The target is phenyloxazoline synthase MbtB from Corynebacterium.

Target sequence: MSEQDDRTVGTVGTTGDAGGAVPAGAGTPGAGPAELDAVMDRLTAKVAGLMNIGVSEIDPEEELMDQGLDSVRLVEVVSFLREQGYRADFADLAEDSSLSAWRELLEDLGEDLGD

Starting minibinder sequence: SFRRMMLLPKKSTYENFFAEIDRSISALEAIPPGALSKRQRKKLRALKKSRREFQNYIEKLEALL

Predicted complex (target, then binder):
């Protein structure tokens, strides 16, 4: 039970200008590398389950749609990511359906959610 | 047999994505062909393939009803 981490007792930005305080609000996944790693672990497990194979059987550099993930199952992946708070778009996932490409996509989407 | 509904996927979920796919295809097709990048061409091909797969899936579901 050491989850409470942070009571940002901090100093609020002192300038009244737009840049005084950086949003720390990561109510969403992807605020930091460890959270992205955790999301990628859950995503990989979700995909492995949809494909009925073990996680170790997935080549993260090859497109999942070439490894057995069809478009109907890809819809479930997009829905899963949207439930995690990402504004995932089917077209972007389908463009390159490798886990390595999706990690980069989620990294970008997580930074945008911080805006 | 009454257990079928537990095995059927949610048709409305796929119909919503069907509409998203069509909007994405229309946006890419509004770009002049010479202005499409290689990535946009790949995306358009993937979307059209997916649209066909969704259409086939919906038709199979309707045939089961």
């Amino acid at each position: 039970m050491s989850e409470q981490d942070d009571r940002t007792v901090g100093t609020v930005g002192t300038t009244g200008d737009a840049g005084g305080a950086v949003p720390a609000g990561a109510g969403t996944p992807g605020a930091g590398p460890a959270e992205l790693d955790a999301v990628m672990d859950r995503l990989t497990a979700k995909v492995a389950g949809l494909m009925n194979i073990g996680v170790s059987e997935i080549d993260p550099e090859e497109e999942l749609m070439d490894q057995g993930l069809d478009s109907v199952r890809l819809v479930e992946v997009v829905s899963f990511l949207r439930e995690q708070g990402y504004r995932a778009d089917f077209a972007d996932l389908a463009e390159d359906s490798s886990l390595s490409a999706w990690r980069e996509l989620l990294e970008d989407l997580g930074e945008d959610l911080g805006d | 047999s009454f257990r079928r509904m537990m095995l059927l996927p949610k048709k409305s979920t796929y119909e919503n994505f069907f509409a998203e796919i069509d909007r994405s295809i229309s946006a890419l097709e509004a770009i002049p062909p010479g202005a499409l990048s290689k990535r946009q061409r790949k995306k358009l091909r993937a979307l059209k393939k997916s649209r066909r797969e969704f259409q086939n899936y919906i038709e199979k579901l309707e045939a089961l009803l």

All structures and binding effects here are computed predictions, not measurements.

Is it true that E20Y, in the binder's first helix, would leave binding unaffected? No, binding is predicted to drop. The mutation trades a negative charge for a bulky aromatic ring, but neither version settles reliably on the target, so contacts cannot explain the loss. The starting design remains the parent, the best design so far, from which each variant is made.

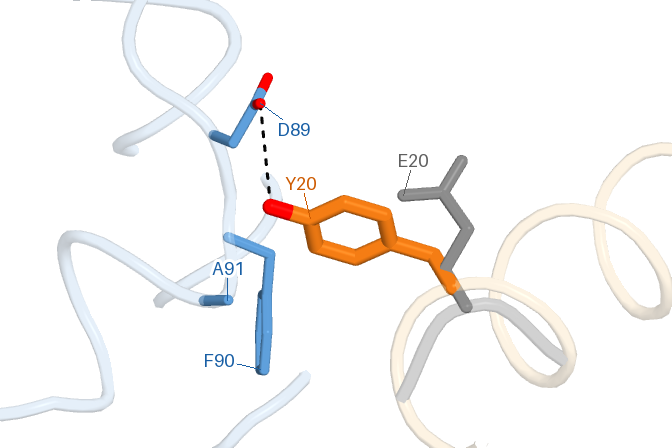
E20Y near target D89, F90 and A91, with the old binder laid onto the new pose, the old side chain gray, the new one orange and target residues blue. Dashes in these pictures mark polar contacts in a single prediction; the text goes by what most predictions agree on, which may be fewer bonds.

How would you characterise the impact of E53D, in the second helix, on the bound state? The modelled bound state is essentially unaltered. Aspartate keeps the charge on a shorter side chain. Both poses are uncertain, so this only hints that reach matters little here. The parent keeps E53.

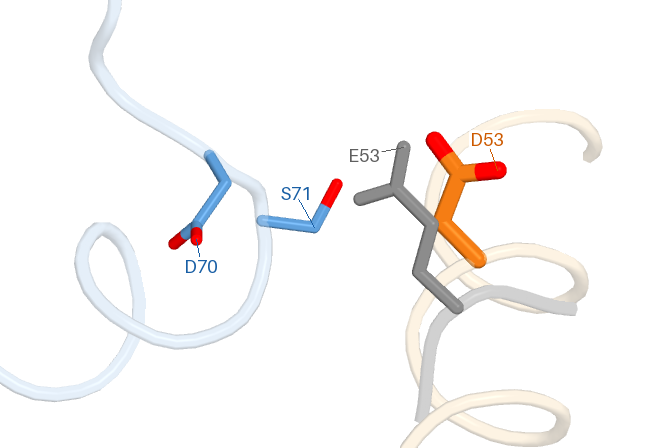
E53D beside target D70 and S71.

Might the E20K variant be expected to bind more poorly? Yes, poorer binding is expected. This mutation reverses the charge, again with no dependable pose to interpret. Since both tyrosine and lysine fall short of glutamate, the acidic group itself may be useful, and E20 stays.

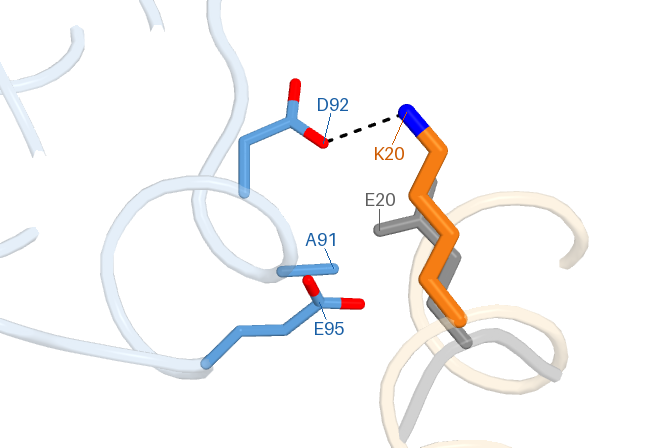
E20K with target A91, D92 and E95, the old binder superimposed on the new pose.

Would A46L, in the second helix, leave binding as it is? Yes, predicted binding is essentially unaffected. Leucine adds hydrophobic surface, which generally helps only if it can be buried. The binder's placement is too uncertain to say where it would sit, and the mutation is not kept.

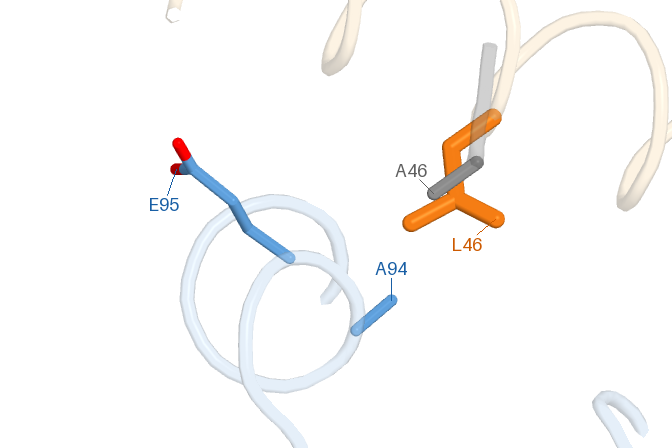
A46L near target A94 and E95.

What does K42E, also in the second helix, do to the bound state? It is predicted to destabilise it, so K42 stays. Neither pose is trustworthy enough to assign contacts. The target is rich in acidic residues, however, so turning a positive charge negative plausibly makes the binder a poorer electrostatic match.

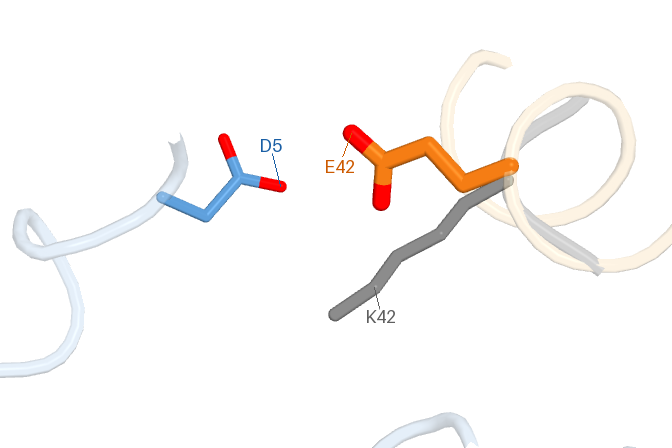
K42E with target D5, the old binder laid onto the new pose.

Should the K43Y variant be expected to bind less well? Yes, the prediction is for weaker binding. This second-helix position loses a flexible, positive side chain and gains a neutral ring. Losing the charge may be costly against an acidic target, though there is no reliable pose to confirm it. The parent is unchanged.

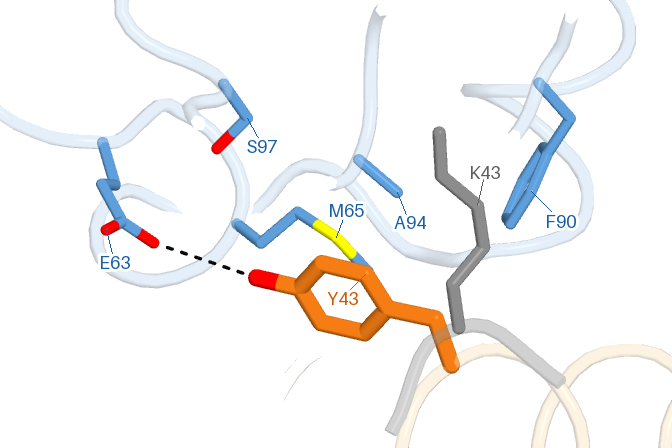
K43Y with target E63, M65, F90, A94 and S97, the old binder overlaid on the new pose.

Is it true that S50N, in the second helix, makes no difference to binding? No, computed binding drops. Asparagine is polar like serine but larger, so the position may have little room to spare. With both placements unresolved, that reading is tentative. The parent keeps S50.

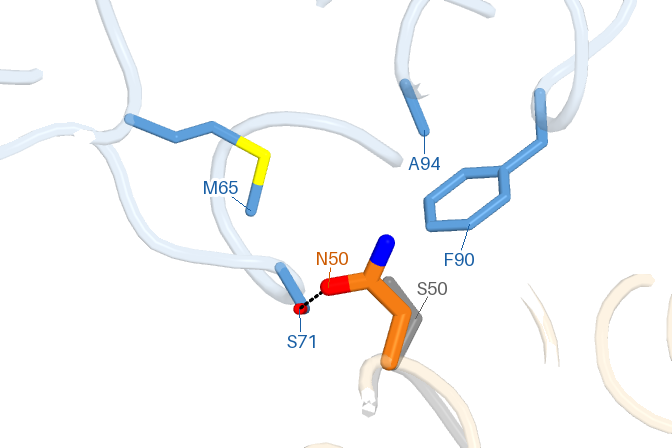
S50N among target M65, S71, F90 and A94.

How would you describe the effect of K43R on the bound state? The modelled bound state is stabilised. Whereas the parent has no well-defined placement, the variant rests R43 against target A91, D92 and E95 and forms salt bridges with D92 and E95. Arginine keeps the charge that tyrosine removes, and its broad guanidinium group probably spans neighbouring carboxylates better than lysine can. This variant becomes the parent.

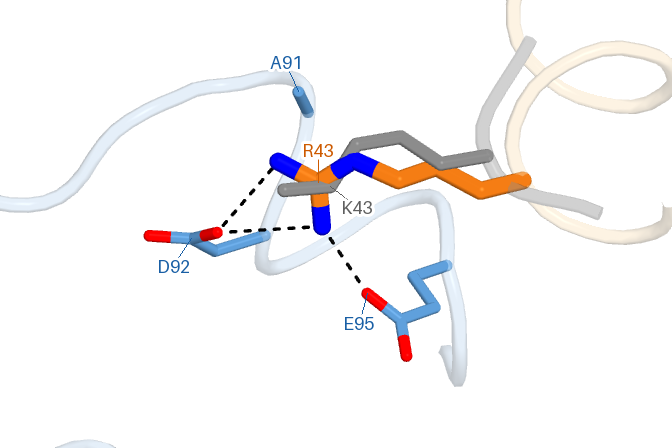
K43R beside target A91, D92 and E95.

Might K60M, near the end of the second helix, weaken binding? No; the variant is predicted to bind far better. Neither residue makes a consistent contact with the target, so the position's own contacts do not explain the gain. Elsewhere, binder Y14 acquires a hydrogen bond to the backbone of target V72. Methionine may act indirectly, perhaps by steadying the binder's helices. K60M is carried forward.

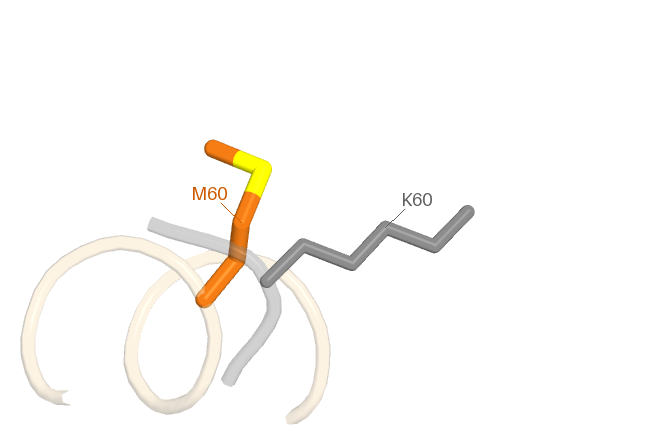
K60M, with no target residue close enough to be drawn.

Would the reversion R43K leave binding unaffected in this new parent? No, predicted binding falls sharply. Lysine still lies against target A91 and E95 and keeps the salt bridge to E95, but the bridge to D92 disappears. This supports the inference that positive charge alone is not enough, and that arginine's shape lets it engage D92 and E95 together. R43 stays.

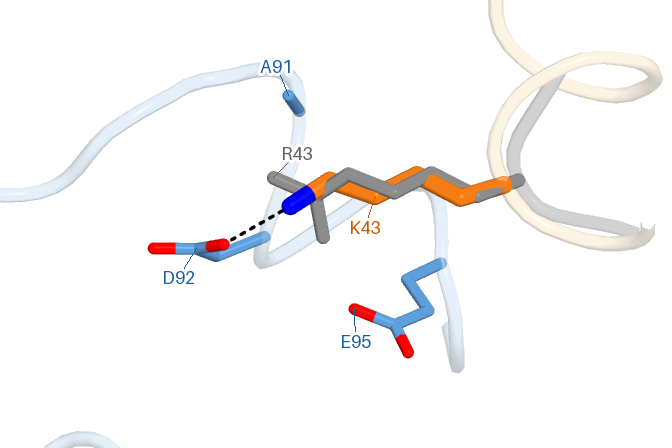
R43K with target A91, D92 and E95.

What is the impact of K49I, in the second helix, on the bound state? It is stabilised in the prediction. Neither lysine nor isoleucine holds a lasting contact with the target, so the interface offers no direct explanation. As at position 60, a hydrophobic residue replaces a lysine, and the benefit may arise within the binder's own fold. K49I joins the parent.

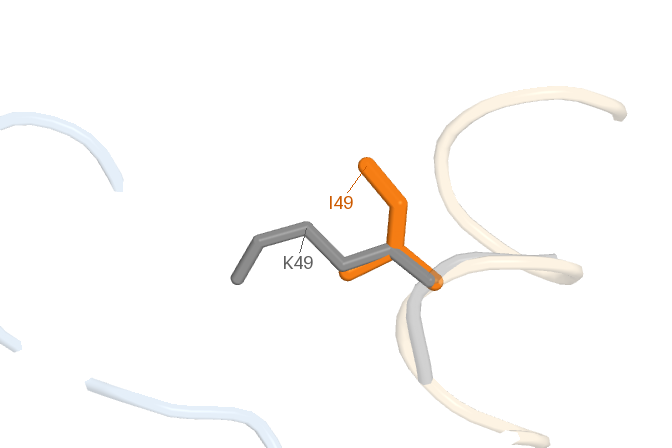
K49I, with no target residue near enough to show.

Might the F17V variant bind the target more poorly? Yes, much poorer binding is expected. From the first helix, F17 nestles against target V75, V78, R82 and F90, whereas valine reaches only V75. Binder Y14 also loses its hydrogen bond to the backbone of target V72. Binder F54 gains contact with V72, and binder E20 no longer sits close to the like charge of target D89, but these shifts evidently do not compensate. A large ring seems necessary to cover this mostly hydrophobic patch, and F17 is retained.

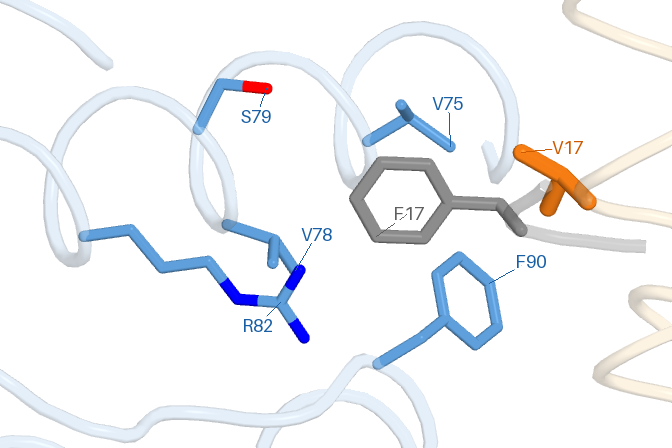
F17V with target V75, V78, S79, R82 and F90.

Is it true that F54V, in the second helix, would leave binding unaffected? No, binding is predicted to rise. F54 presses against target S71, V75 and F90, while valine only grazes S71 and V75. Meanwhile, target E76 gains a salt bridge with binder K10 and a hydrogen bond with binder Y14. The smaller side chain may let the first helix settle more favourably, so giving up contact in one place can benefit the whole interface. This variant becomes the parent.

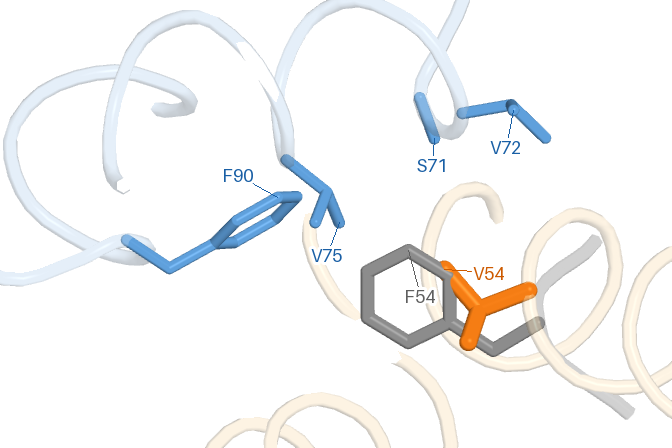
F54V near target S71, V72, V75 and F90.

How does F17Y affect the bound state? The computed bound state is about as stable as before. Tyrosine keeps the contacts with target V75, V78 and R82, loses that with F90, and adds hydrogen bonds to R82 and to the side chain and backbone of S79. The ring appears to be what matters, while the new polar bonds may merely offset the lost contact and the cost of taking a hydroxyl out of water. The parent keeps F17.

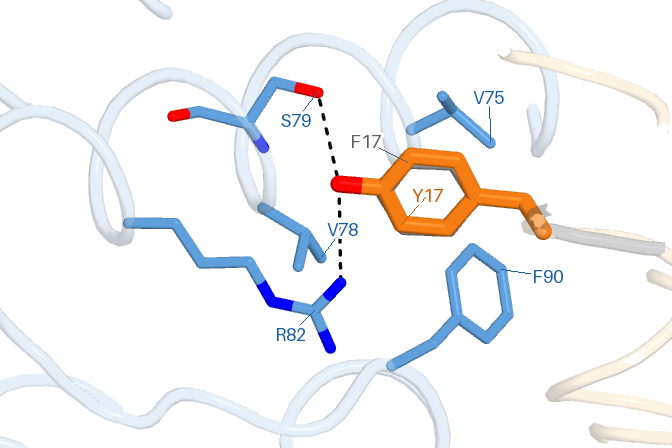
F17Y among target V75, V78, S79, R82 and F90.

Would you expect S24A, in the first helix, to weaken binding? No; predicted binding is similar. Serine and alanine each only brush target A91, so the hydroxyl seems to contribute little at this edge of the interface. The mutation is not carried forward.

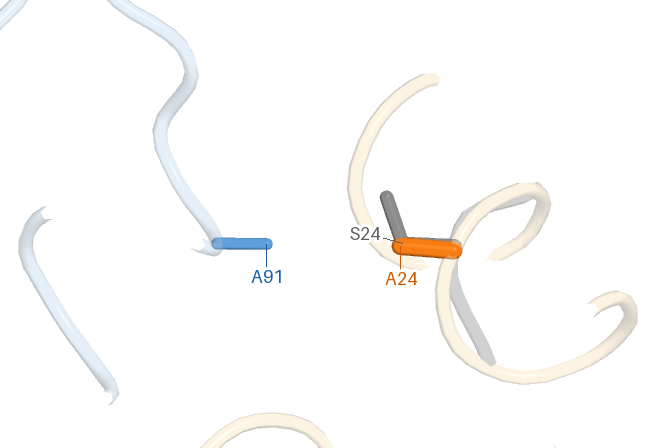
S24A beside target A91.

Can S50L be made without affecting binding? No, modelled binding drops steeply. Serine hydrogen-bonds to target S71 and lies against target F90, and leucine keeps only the F90 contact. Binder K10 and Y14 also lose their bonds to target E76, and Y14 loses its bond to the backbone of target V72, although binder E20 gains contact with F90. Since asparagine is also unfavourable, extra bulk here probably pushes the binder out of position. S50 stays.

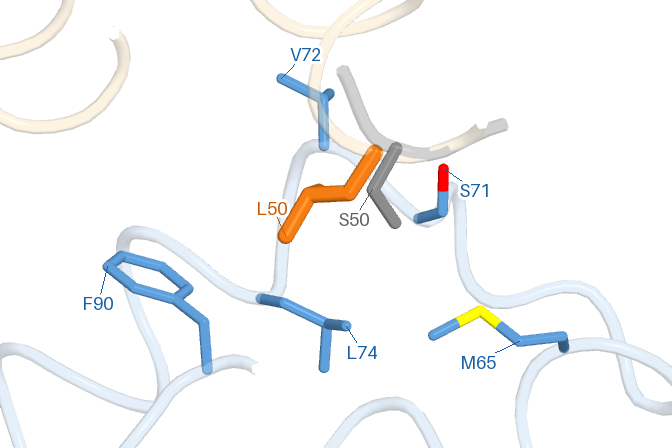
S50L with target M65, S71, V72, L74 and F90.

How would you characterise the impact of E53Q on the bound state? Its predicted stability is essentially unaltered. Like glutamate, glutamine sits against target S71 and hydrogen-bonds to its side chain and backbone, which suggests that the charge is dispensable. The bonds from binder K10 and Y14 to target E76 vanish at no clear cost, a reason not to give them too much credit in other variants. The parent retains E53.

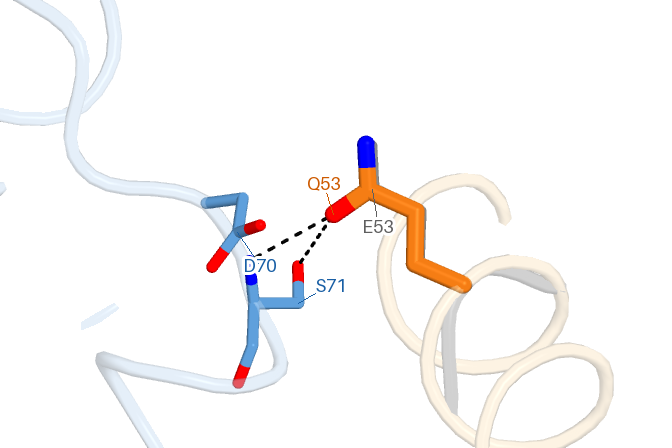
E53Q beside target D70 and S71.

Might the R39G variant be expected to bind more poorly? No; binding is expected to be similar. R39, early in the second helix, lies along target E95 and forms a salt bridge with it, while glycine scarcely reaches that residue. The bridge may add little because binder R43 already pairs with the same carboxylate. The parent is unchanged.

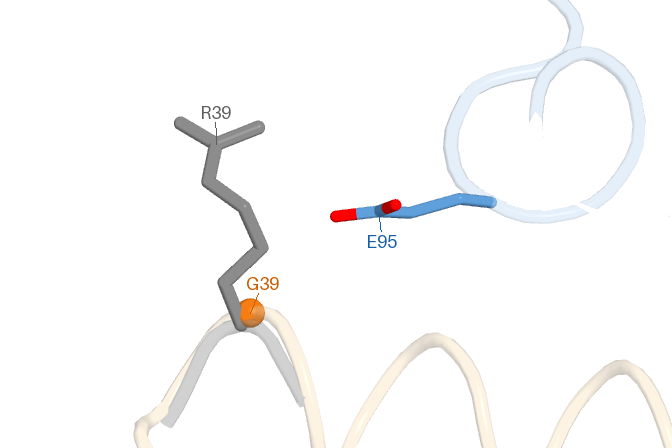
R39G near target E95.

Is it true that L47F, in the second helix, would leave binding unaffected? No, computed binding drops. Leucine fits against target F90 and A91, but phenylalanine keeps only A91. Binder E20 also loses its hydrogen bond to the backbone of target F90, binder R39 its close fit with target E95, and binder K42 its salt bridge with target E63. The rigid ring probably fits this spot poorly and shifts its neighbours, so L47 stays.

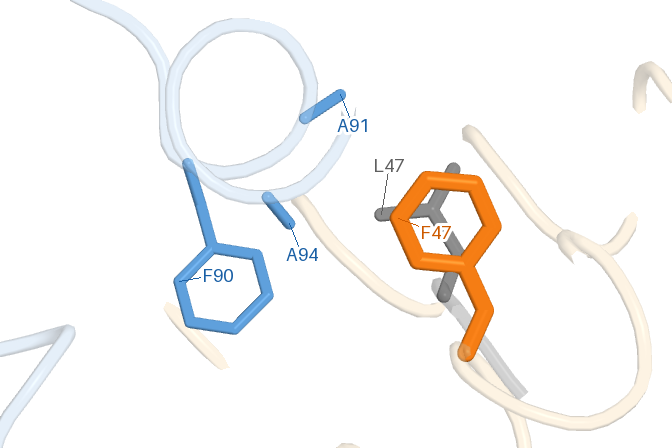
L47F with target F90, A91 and A94.

The best design overall carries K43R, K49I, F54V and K60M. It has a confidently modelled interface and is predicted to bind far better than the starting design.

Final sequence: SFRRMMLLPKKSTYENFFAEIDRSISALEAIPPGALSKRQRKRLRALKISRREVQNYIEMLEALL

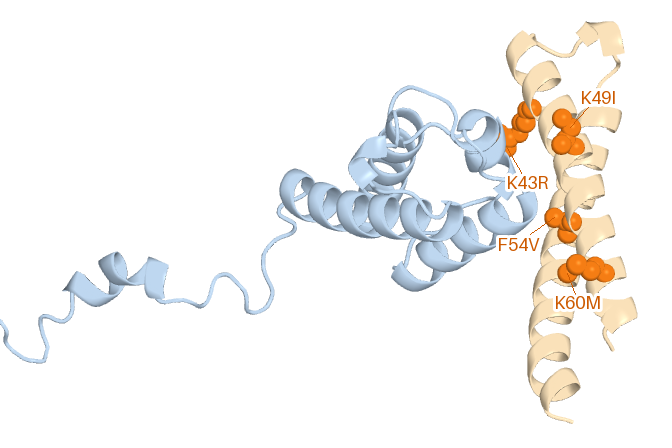
The whole final complex, with the target pale blue, the binder pale orange and the side chains that differ from the start shown as orange spheres.

The predictions favour a binder that covers the target's hydrophobic surface with side chains of well-matched size. Binder position 17 needs an aromatic ring, phenylalanine or tyrosine, against target V75, V78 and R82, and position 47 prefers leucine against target F90 and A91. Serine suits position 50, where it bonds to target S71, and valine does better than phenylalanine at 54. Binder Y14 and Y57 against target V72, and binder I21 against target F90, complete this surface, though no variant tests them.

Around that core, the predictions favour arginine at binder position 43, bridging target D92 and E95. They also favour lysine at 42 and glutamate at 20, which in the final model pair with target E63 and R82 respectively. Position 53 accepts an acid or an amide, positions 24 and 39 tolerate smaller residues, and away from the target, isoleucine at 49 and methionine at 60 are preferred to lysine. The changes to avoid are losing the ring at 17, adding bulk at 47 or 50, replacing the arginine at 43, and reversing the charge at 20 or 42.